# Antibody mutations against an excisionase family DNA-binding protein

The target is an excisionase family DNA binding domain-containing protein from Bacteroidales.

Target sequence: MLNEEVLKIVLNDKTFGQREAATIVGGRGRLFRLVGSGAIRAEKKPANRQNGRWYCNAFDVLKHAALK

Starting antibody Fv, with each chain numbered sequentially: VH: EVQLQQSGAELARPGASVKLSCKASGYTFTDYDMQWVKQRPGQGLEWIGAIDLEDGFTRYIQNFKGKATLTADKSSSTAYMQLSSLASEDSAVYYCAREEFYGRRIALDYWGQGTSVTVSS VL: DIVMTQSPASLSMAIGEKVTIRCITSTDISKYLNWYQQKPGEPPKLLISEASKLQPGVPSRFSSSGYGTDFVFTIENMLSEDVADYYCLQTFGYPDTFGGGTKLEIK

Folding the sequences together gives this model.
Amino acid sequence: MLNEEVLKIVLNDKTFGQREAATIVGGRGRLFRLVGSGAIRAEKKPANRQNGRWYCNAFDVLKHAALK
Amino acid sequence: EVQLQQSGAELARPGASVKLSCKASGYTFTDYDMQWVKQRPGQGLEWIGAIDLEDGFTRYIQNFKGKATLTADKSSSTAYMQLSSLASEDSAVYYCAREEFYGRRIALDYWGQGTSVTVSS
Amino acid sequence: DIVMTQSPASLSMAIGEKVTIRCITSTDISKYLNWYQQKPGEPPKLLISEASKLQPGVPSRFSSSGYGTDFVFTIENMLSEDVADYYCLQTFGYPDTFGGGTKLEIK
């Protein structure tokens, strides 16, 4: 469960989509504030499309999880 | 022209279920999320939940978990909301609305005309 | 849940007067506040997104400002077609929450 170094390596290779990431961090606006500040690494795919889908780094998203 | 066409009014008995539909046209269905909003007669707006139309991920407000089920059919560009175990407090107008989602812009830019659900004893 | 305190709950204004509606949030929501207009028998219509960005086709007499917890919506020179219910909505934190609404009427 809690080998942090292995978890960090694995999660840095994974992403969450924007809806799931927003659920984990507790809000859509909260997600995009964190993305905008660089606290959550993310990219839009395809980048040149206005409604492209955002993919957020899983380690960063989980680091900012908002537990109730 | 972007349009969201909702199904017709529903009259139901307590304990029944209804399935509301929201047919989208004028845009690429899977490029936007679909949201659902409740408005009781003479009252304000209450957010129910959302579905990501590309991968089917859903989220609900706590009060609607187990009450509402959001689904979609990509081939017909139609989103659905099923309401189960109907009670008098479920009598309301229900709207679908699409989410404009450009990074930091999060807004419900187009709305359906609403579907009235009446639960009568 | 993020509580949205919208005031006033109702307002009667004469044609040509300035309308002011406030929305106060229980926590900092950055710029993630939207304003909607709803006329009787119609769905809500988005007027303003990101606290201050007017939607295409919305008259310039509508405006809004604010950031964080305190937001103000304004109609300069009220017209009869502005009779409606107005709502703020936050999309910063789940669940999304609406203000209680403001019923705007002609005096």
């Amino acid at each position: 469960m809690l080998n942090e170094e292995v978890l960090k390596i694995v999660l840095n290779d994974k992403t969450f989509g924007q809806r799931e990431a927003a659920t984990i961090v507790g809000g859509r606006g909260r997600l995009f504030r964190l993305v905008g500040s660089g606290a959550i690494r993310a990219e839009k795919k395809p980048a040149n499309r206005q409604n492209g889908r955002w993919y957020c780094n899983a380690f960063d998203v989980l680091k900012h999880a908002a537990l109730k | 022209e972007v349009q969201l066409q909702q199904s017709g009014a529903e009259l139901a008995r307590p304990g029944a279920s209804v399935k509301l539909s929201c047919k989208a046209s004028g845009y690429t269905f899977t490029d936007y999320d679909m949201q659902w909003v409740k408005q009781r007669p003479g009252q304000g707006l209450e957010w129910i939940g959302a579905i990501d139309l590309e991968d089917g991920f859903t989220r609900y407000i706590q009060n609607f978990k187990g009450k509402a089920t959001l689904t979609a059919d990509k081939s017909s560009s139609t989103a659905y909301m099923q309401l189960s175990s109907l009670a008098s407090e479920d009598s309301a107008v229900y709207y679908c609305a699409r989410e404009e989602f450009y990074g930091r812009r999060i807004a419900l830019d187009y709305w359906g005309q609403g579907t009235s659900v009446t639960v009568s004893s | 849940d993020i509580v949205m305190t919208q005031s006033p709950a109702s307002l009667s204004m004469a044609i040509g007067e300035k309308v002011t509606i406030r929305c106060i949030t229980s926590t900092d929501i950055s710029k993630y506040l939207n304003w909607y207009q709803q006329k009787p028998g119609e769905p809500p219509k988005l007027l303003i997104s990101e606290a201050s960005k007017l939607q295409p086709g919305v008259p310039s007499r509508f405006s809004s400002s604010g950031y964080g917890t305190d937001f103000v919506f304004t109609i300069e020179n009220m017209l009869s077609e502005d009779v409606a219910d107005y709502y703020c909505l936050q999309t910063f934190g789940y669940p999304d929450t609406f203000g209680g609404g403001t019923k705007l009427e002609i005096k």

All structures and outcomes here are predictions from a structural model, plausible but not verified by experiment.

## The light-chain CDR3 and surrounding loops

Trial 1 makes heavy-chain Y102N/R104L and light-chain F92D/D96Y. In the heavy chain, Tyr102 rests on target Gln50 and Asn51, and Arg104 on target Phe32. Light-chain Phe92 forms backbone hydrogen bonds with target Gly29 and Arg30 and lies against both and Arg33, while light-chain Asp96 forms a salt bridge with target Arg28.

The variant ranks level with the starting design, which remains the parent. Light-chain Asp92 keeps the backbone bonds and gains salt bridges to target Arg30 and Arg33, and heavy-chain Leu104 still meets Phe32. However, heavy-chain Asn102 has no lasting contact and light-chain Tyr96 only grazes Arg28, so gains and losses may cancel.

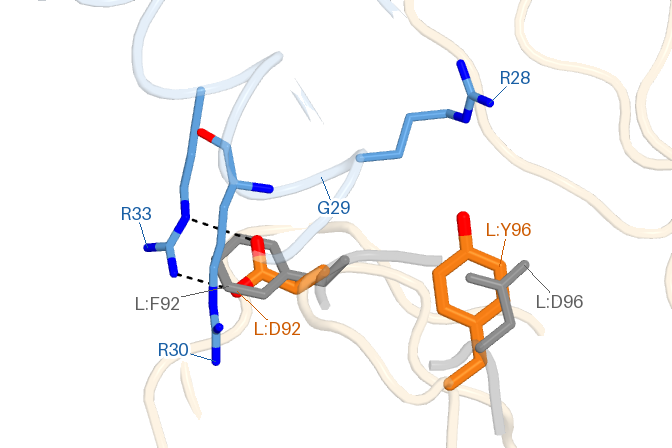
Light-chain F92D/D96Y beside target Arg28, Gly29, Arg30 and Arg33, with old side chains in gray, new ones in orange and target residues in blue. Here and below, any dashes link polar atoms that lie close in one sampled model; the discussion ignores those that don't recur across predictions.

Trial 2 pairs heavy-chain Y32F, at a tyrosine touching target Asn51, with light-chain F92R, at the phenylalanine covering target Gly29, Arg30 and Arg33. The predicted effect is strongly negative, and the model finds no reliable pose. Another positive charge beside these arginines is a plausible cause, though the lost tyrosine hydroxyl is not tested separately.

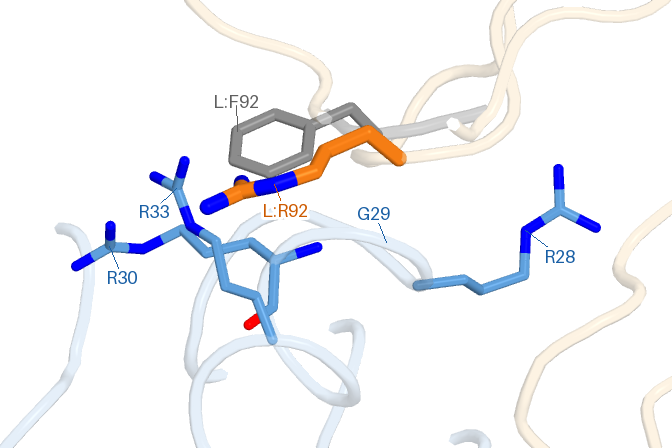
Light-chain F92R, laid onto the parent's pose, near target Arg28, Gly29, Arg30 and Arg33.

Trial 3 combines heavy-chain F57I with light-chain Y94H. Phe57 contacts target Arg19 and Thr23. Tyr94 spreads across target Ala22, Thr23, Gly26, Gly27 and Arg28, with a backbone hydrogen bond to Gly26. This pair ranks far lower and cannot be placed with confidence. Histidine may cover that broad patch poorly, but either mutation could be responsible.

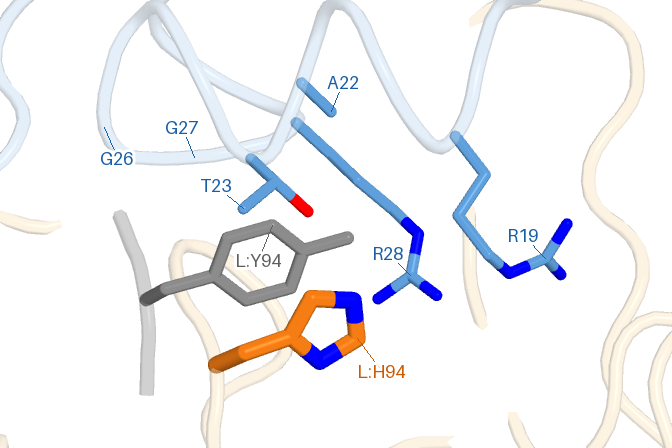
Light-chain Y94H with target Arg19, Ala22, Thr23, Gly26, Gly27 and Arg28.

In trial 4, heavy-chain G103W replaces a glycine with no stable target contact, and light-chain D96Q replaces the salt-bridge partner of target Arg28. The variant is predicted to bind much worse, and its pose is uncertain. The tryptophan's bulk, the lost charge or both may be to blame.

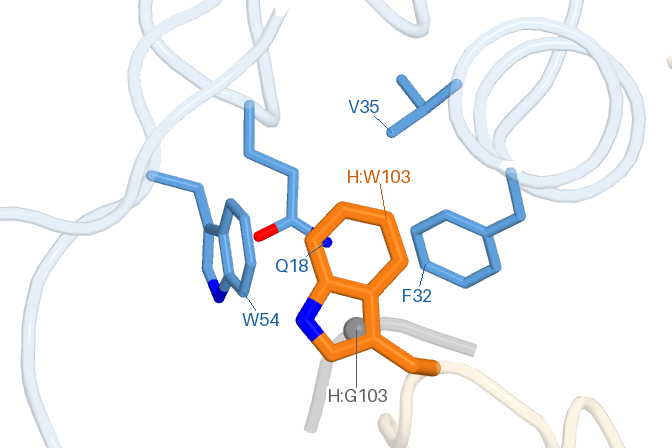
Heavy-chain G103W near target Gln18, Phe32, Val35 and Trp54.

Trial 5 is heavy-chain R59Y, at a CDR2 arginine that only brushes target Thr23. The predicted effect is neutral, and the parent stays. The tyrosine settles against Thr23, while the salt bridge to target Arg53 passes from heavy-chain Glu54 to Asp33. The added contact seems to count for little.

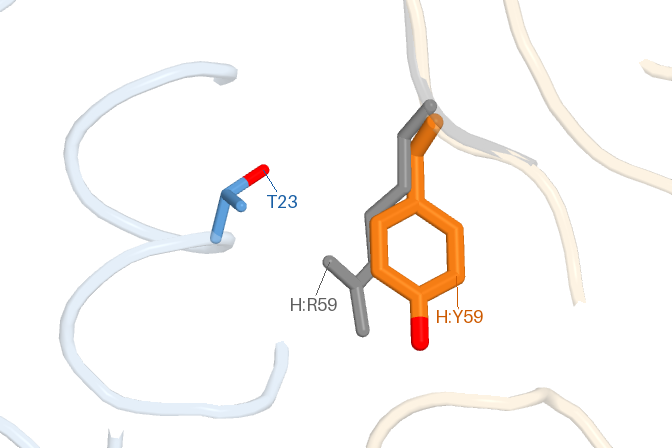
Heavy-chain R59Y next to target Thr23.

Trial 6, light-chain G93S, adds a side chain where glycine skims the target's Gly26–Gly27 loop. It ranks lower than the parent. The serine gains a hydrogen bond to the Gly26 backbone, so the contacts do not explain the decline.

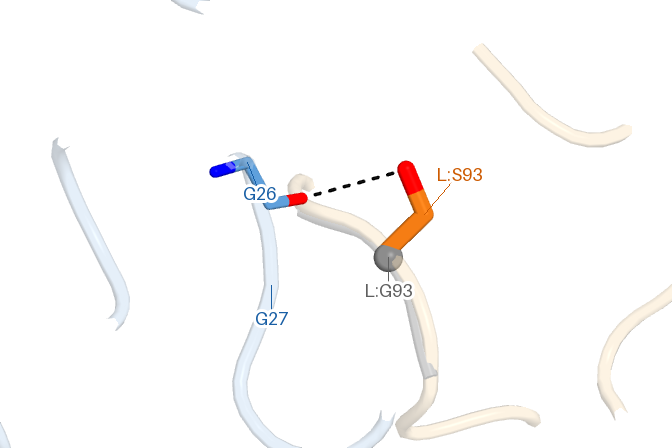
Light-chain G93S beside target Gly26 and Gly27.

Trial 7 makes light-chain F92T alone, removing the ring that lies over target Gly29, Arg30 and Arg33. Predicted binding is much worse, with no dependable pose. Threonine offers neither phenylalanine's broad face nor aspartate's charge, and its branching might disturb the backbone hydrogen bonds.

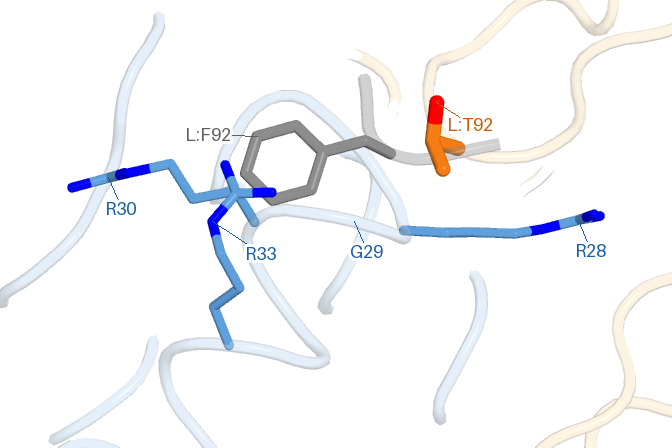
Light-chain F92T with target Arg28, Gly29, Arg30 and Arg33.

Trial 8 joins heavy-chain I106L to light-chain Y94R. Ile106 lies against target Arg28, and Tyr94 covers the neighboring patch from Ala22 to Arg28. The ranking falls sharply, and the model cannot settle on a complex. As in trial 3, losing the tyrosine is a suspect, here with possible repulsion from Arg28, but the leucine may contribute.

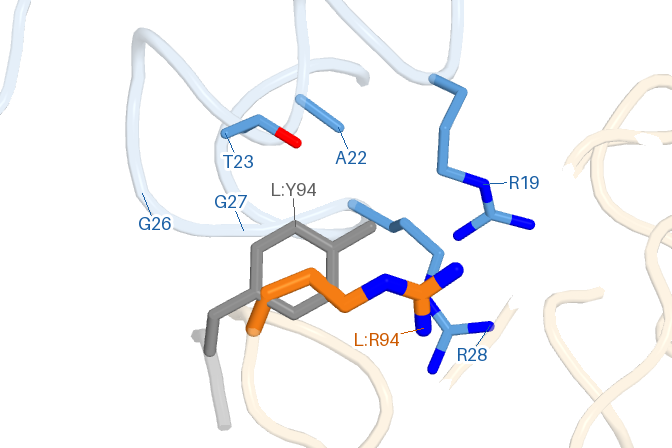
Light-chain Y94R, laid onto the parent's pose, near target Arg19, Ala22, Thr23, Gly26, Gly27 and Arg28.

Trial 9 tests light-chain Y32Q, at a CDR1 tyrosine resting on target Gly29. The predicted effect is negative. Glutamine still reaches Gly29, but a flexible polar side chain probably covers this exposed stretch of helix less well than a flat ring.

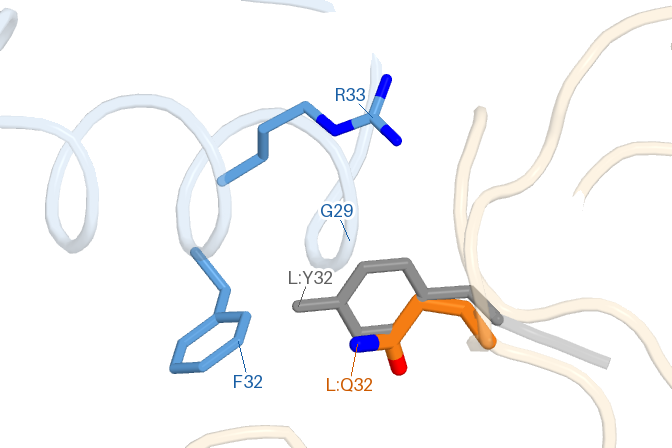
Light-chain Y32Q beside target Gly29, Phe32 and Arg33.

Trial 10 is light-chain D96P, at the aspartate paired with target Arg28. It ranks far below the parent and yields no trustworthy pose. Proline removes the charge and constrains the backbone. Since trial 1 loses the same salt bridge without an overall decline, loop distortion may be part of the cause.

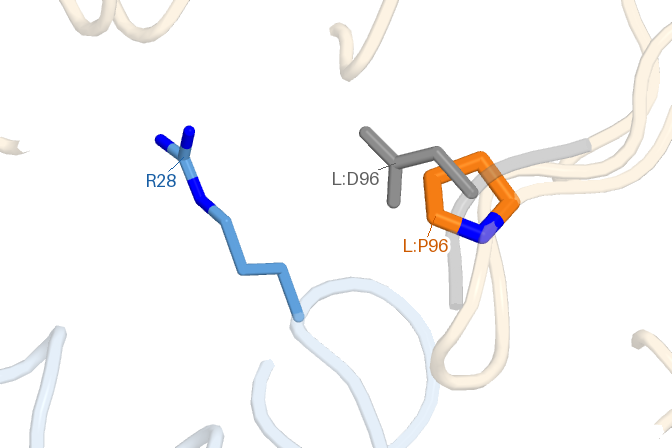
Light-chain D96P next to target Arg28.

Trial 11 makes heavy-chain Y102E and light-chain T91L/F92L/D96L. Tyr102 touches target Gln50 and Asn51, Thr91 and Phe92 bond to the target backbone around Gly29, and Asp96 pairs with target Arg28. The predicted effect is heavily negative, leaving the pose unresolved. Leucines probably suit this charged surface poorly, though no single mutation can be blamed.

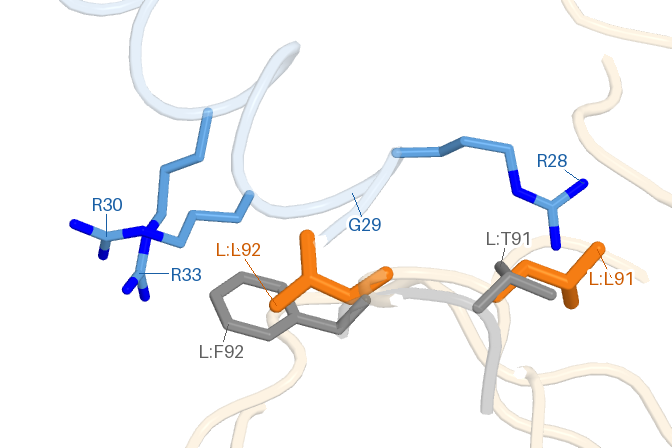
Light-chain F92L/T91L, laid onto the parent's pose, with target Arg28, Gly29, Arg30 and Arg33.

## The heavy-chain CDR3 and the target's Phe32 patch

Trial 12 is heavy-chain R104Y, at the arginine lying against target Phe32. The variant is predicted to bind better and becomes the parent. Tyr104 keeps Phe32 and extends to target Gly36 and Trp54, while heavy-chain Ile106 and light-chain Tyr32 also come to touch Phe32. An aromatic ring likely fits this nonpolar patch better, and the mutation removes a positive charge facing an arginine-rich target.

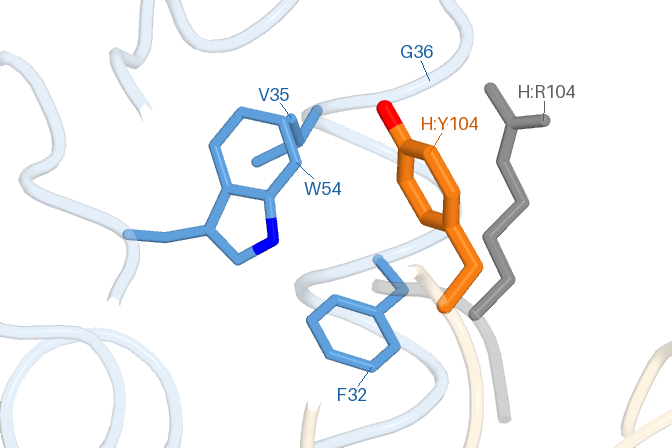
Heavy-chain R104Y with target Phe32, Val35, Gly36 and Trp54.

Trial 13 makes heavy-chain G103D, where glycine now just reaches target Gln50. The predicted effect is positive, and the mutation is carried forward. Asp103 lies against Gln50 and forms a salt bridge with target Lys44, and light-chain Asp1 gains one with target Lys68. Better charge matching is the likely reason.

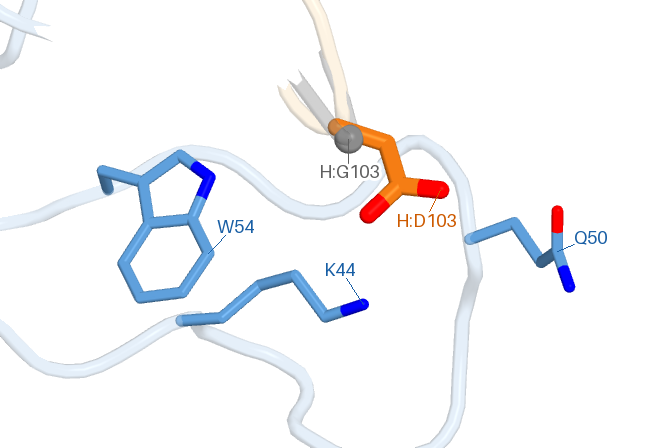
Heavy-chain G103D near target Lys44, Gln50 and Trp54.

Trial 14 combines heavy-chain Y104N/R105T with light-chain S52T/D96L. Tyr104 covers target Phe32, Val35, Gly36 and Trp54, and Arg105 grazes Phe32. Ser52 has no persistent contact, and Asp96 pairs with target Arg28. The variant ranks much lower, with no convincing pose. Giving up both the ring and the salt bridge could account for this, but their shares are unknown.

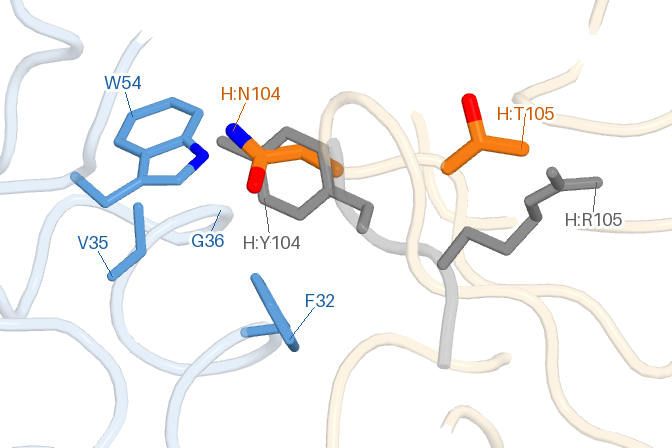
Heavy-chain Y104N/R105T beside target Phe32, Val35, Gly36 and Trp54.

Trial 15 changes only that tyrosine on the Phe32 patch, with heavy-chain Y104I. It is predicted to bind far worse. Ile104 holds no lasting contact, and heavy-chain Phe101 loses target Arg19 and Ala22. Hydrophobicity alone appears insufficient. Shape and reach probably matter, since arginine, leucine and tyrosine all meet Phe32 from here.

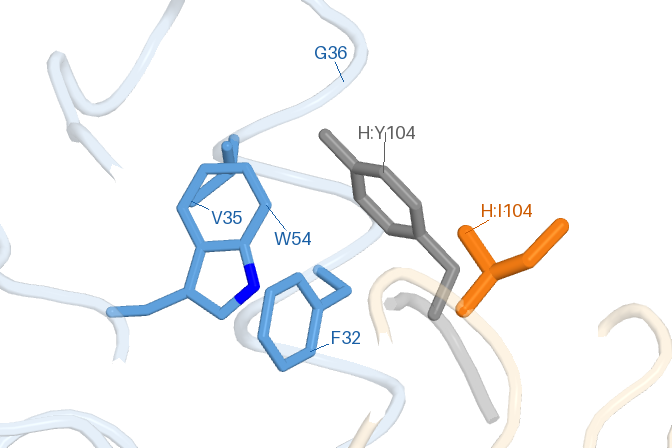
Heavy-chain Y104I with target Phe32, Val35, Gly36 and Trp54.

## The loops around target Arg28

Trial 16 makes heavy-chain E99D/R105I. Glu99 lies along target Arg28 and forms a salt bridge with it, while Arg105 has only marginal contact with target Phe32. The pair ranks higher and becomes the parent. Asp99 keeps the salt bridge, and Ile105 is still marginal. Heavy-chain Tyr104 loses target Val35, and the bridge to target Lys68 disappears. The contacts do not explain the gain, though a shorter acid or one less positive charge could help.

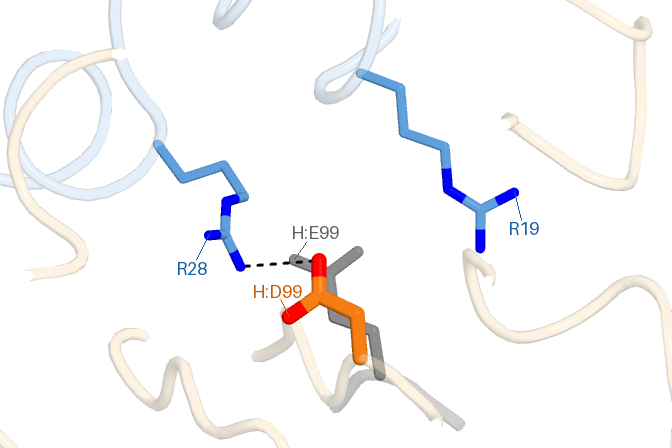
Heavy-chain E99D near target Arg19 and Arg28.

Trial 17 makes heavy-chain F57L/I105R/I106V and light-chain G93D. Phe57 touches target Thr23, Ile105 skims target Phe32, Ile106 contacts both Arg28 and Phe32, and Gly93 just meets the target's glycine loop.

The predicted effect is positive, and these mutations are kept. Light-chain Asp93 forms a salt bridge with target Arg30, and light-chain Phe92 adds a backbone hydrogen bond to Arg28. In the heavy chain, Val106 keeps the isoleucine's contacts, the restored Arg105 stays peripheral and Tyr104 regains target Val35. Heavy-chain Leu57 and light-chain Tyr94 both lose touch with target Thr23. The new charge pair may help, but no variant isolates it.

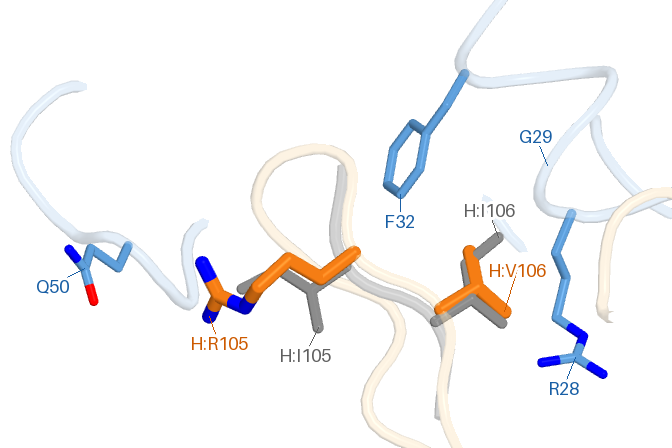
Heavy-chain I106V/I105R with target Arg28, Gly29, Phe32 and Gln50.

## The whole interface

The best design comes from trial 17. It carries heavy-chain F57L/E99D/G103D/R104Y/I106V and light-chain G93D, ranks far higher than the start and has a confidently predicted interface.

Its sequence: VH: EVQLQQSGAELARPGASVKLSCKASGYTFTDYDMQWVKQRPGQGLEWIGAIDLEDGLTRYIQNFKGKATLTADKSSSTAYMQLSSLASEDSAVYYCARDEFYDYRVALDYWGQGTSVTVSS VL: DIVMTQSPASLSMAIGEKVTIRCITSTDISKYLNWYQQKPGEPPKLLISEASKLQPGVPSRFSSSGYGTDFVFTIENMLSEDVADYYCLQTFDYPDTFGGGTKLEIK

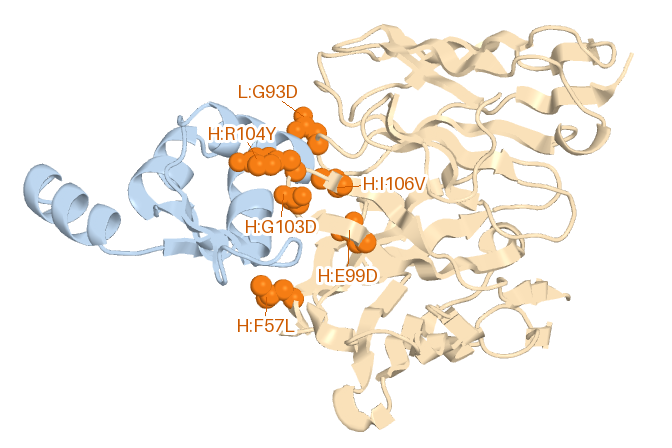
The final complex, with the target in pale blue, the binder in pale orange and side chains that differ from the start as orange spheres.

The predictions favor acidic side chains facing the target's arginines. Heavy-chain Asp99 and light-chain Asp96 hold Arg28. Heavy-chain Asp33 and Asp52 meet Arg19, and heavy-chain Glu54 meets Arg53. Light-chain Asp93 and Asp28 pair with Arg30 and Arg33, respectively. Heavy-chain Asp103 is also favored, although its bridge to target Lys44 is not a steady contact in the final model.

They also favor aromatic rings on the target's nonpolar and glycine-rich patches. Heavy-chain Tyr104 covers Phe32, Val35, Gly36 and Trp54, while heavy-chain Phe101 and the smaller Val106 contact Arg28 and Phe32. Light-chain Tyr32 and Phe92 lie over Gly29, and light-chain Tyr94 over Gly26 and Gly27. Backbone hydrogen bonds from light-chain Thr91, Phe92 and Tyr94 accompany this packing. Aspartate at light-chain 92 is tolerated in one combination, and heavy-chain 57, 59 and 105 appear more permissive.

The model disfavors isoleucine at heavy-chain 104 and, in the light chain, glutamine at 32, threonine at 92, serine at 93 and proline at 96. On the weaker evidence of combined mutations, it also argues against arginine at light-chain 92, replacing light-chain Tyr94, and glutamine or leucine at light-chain 96.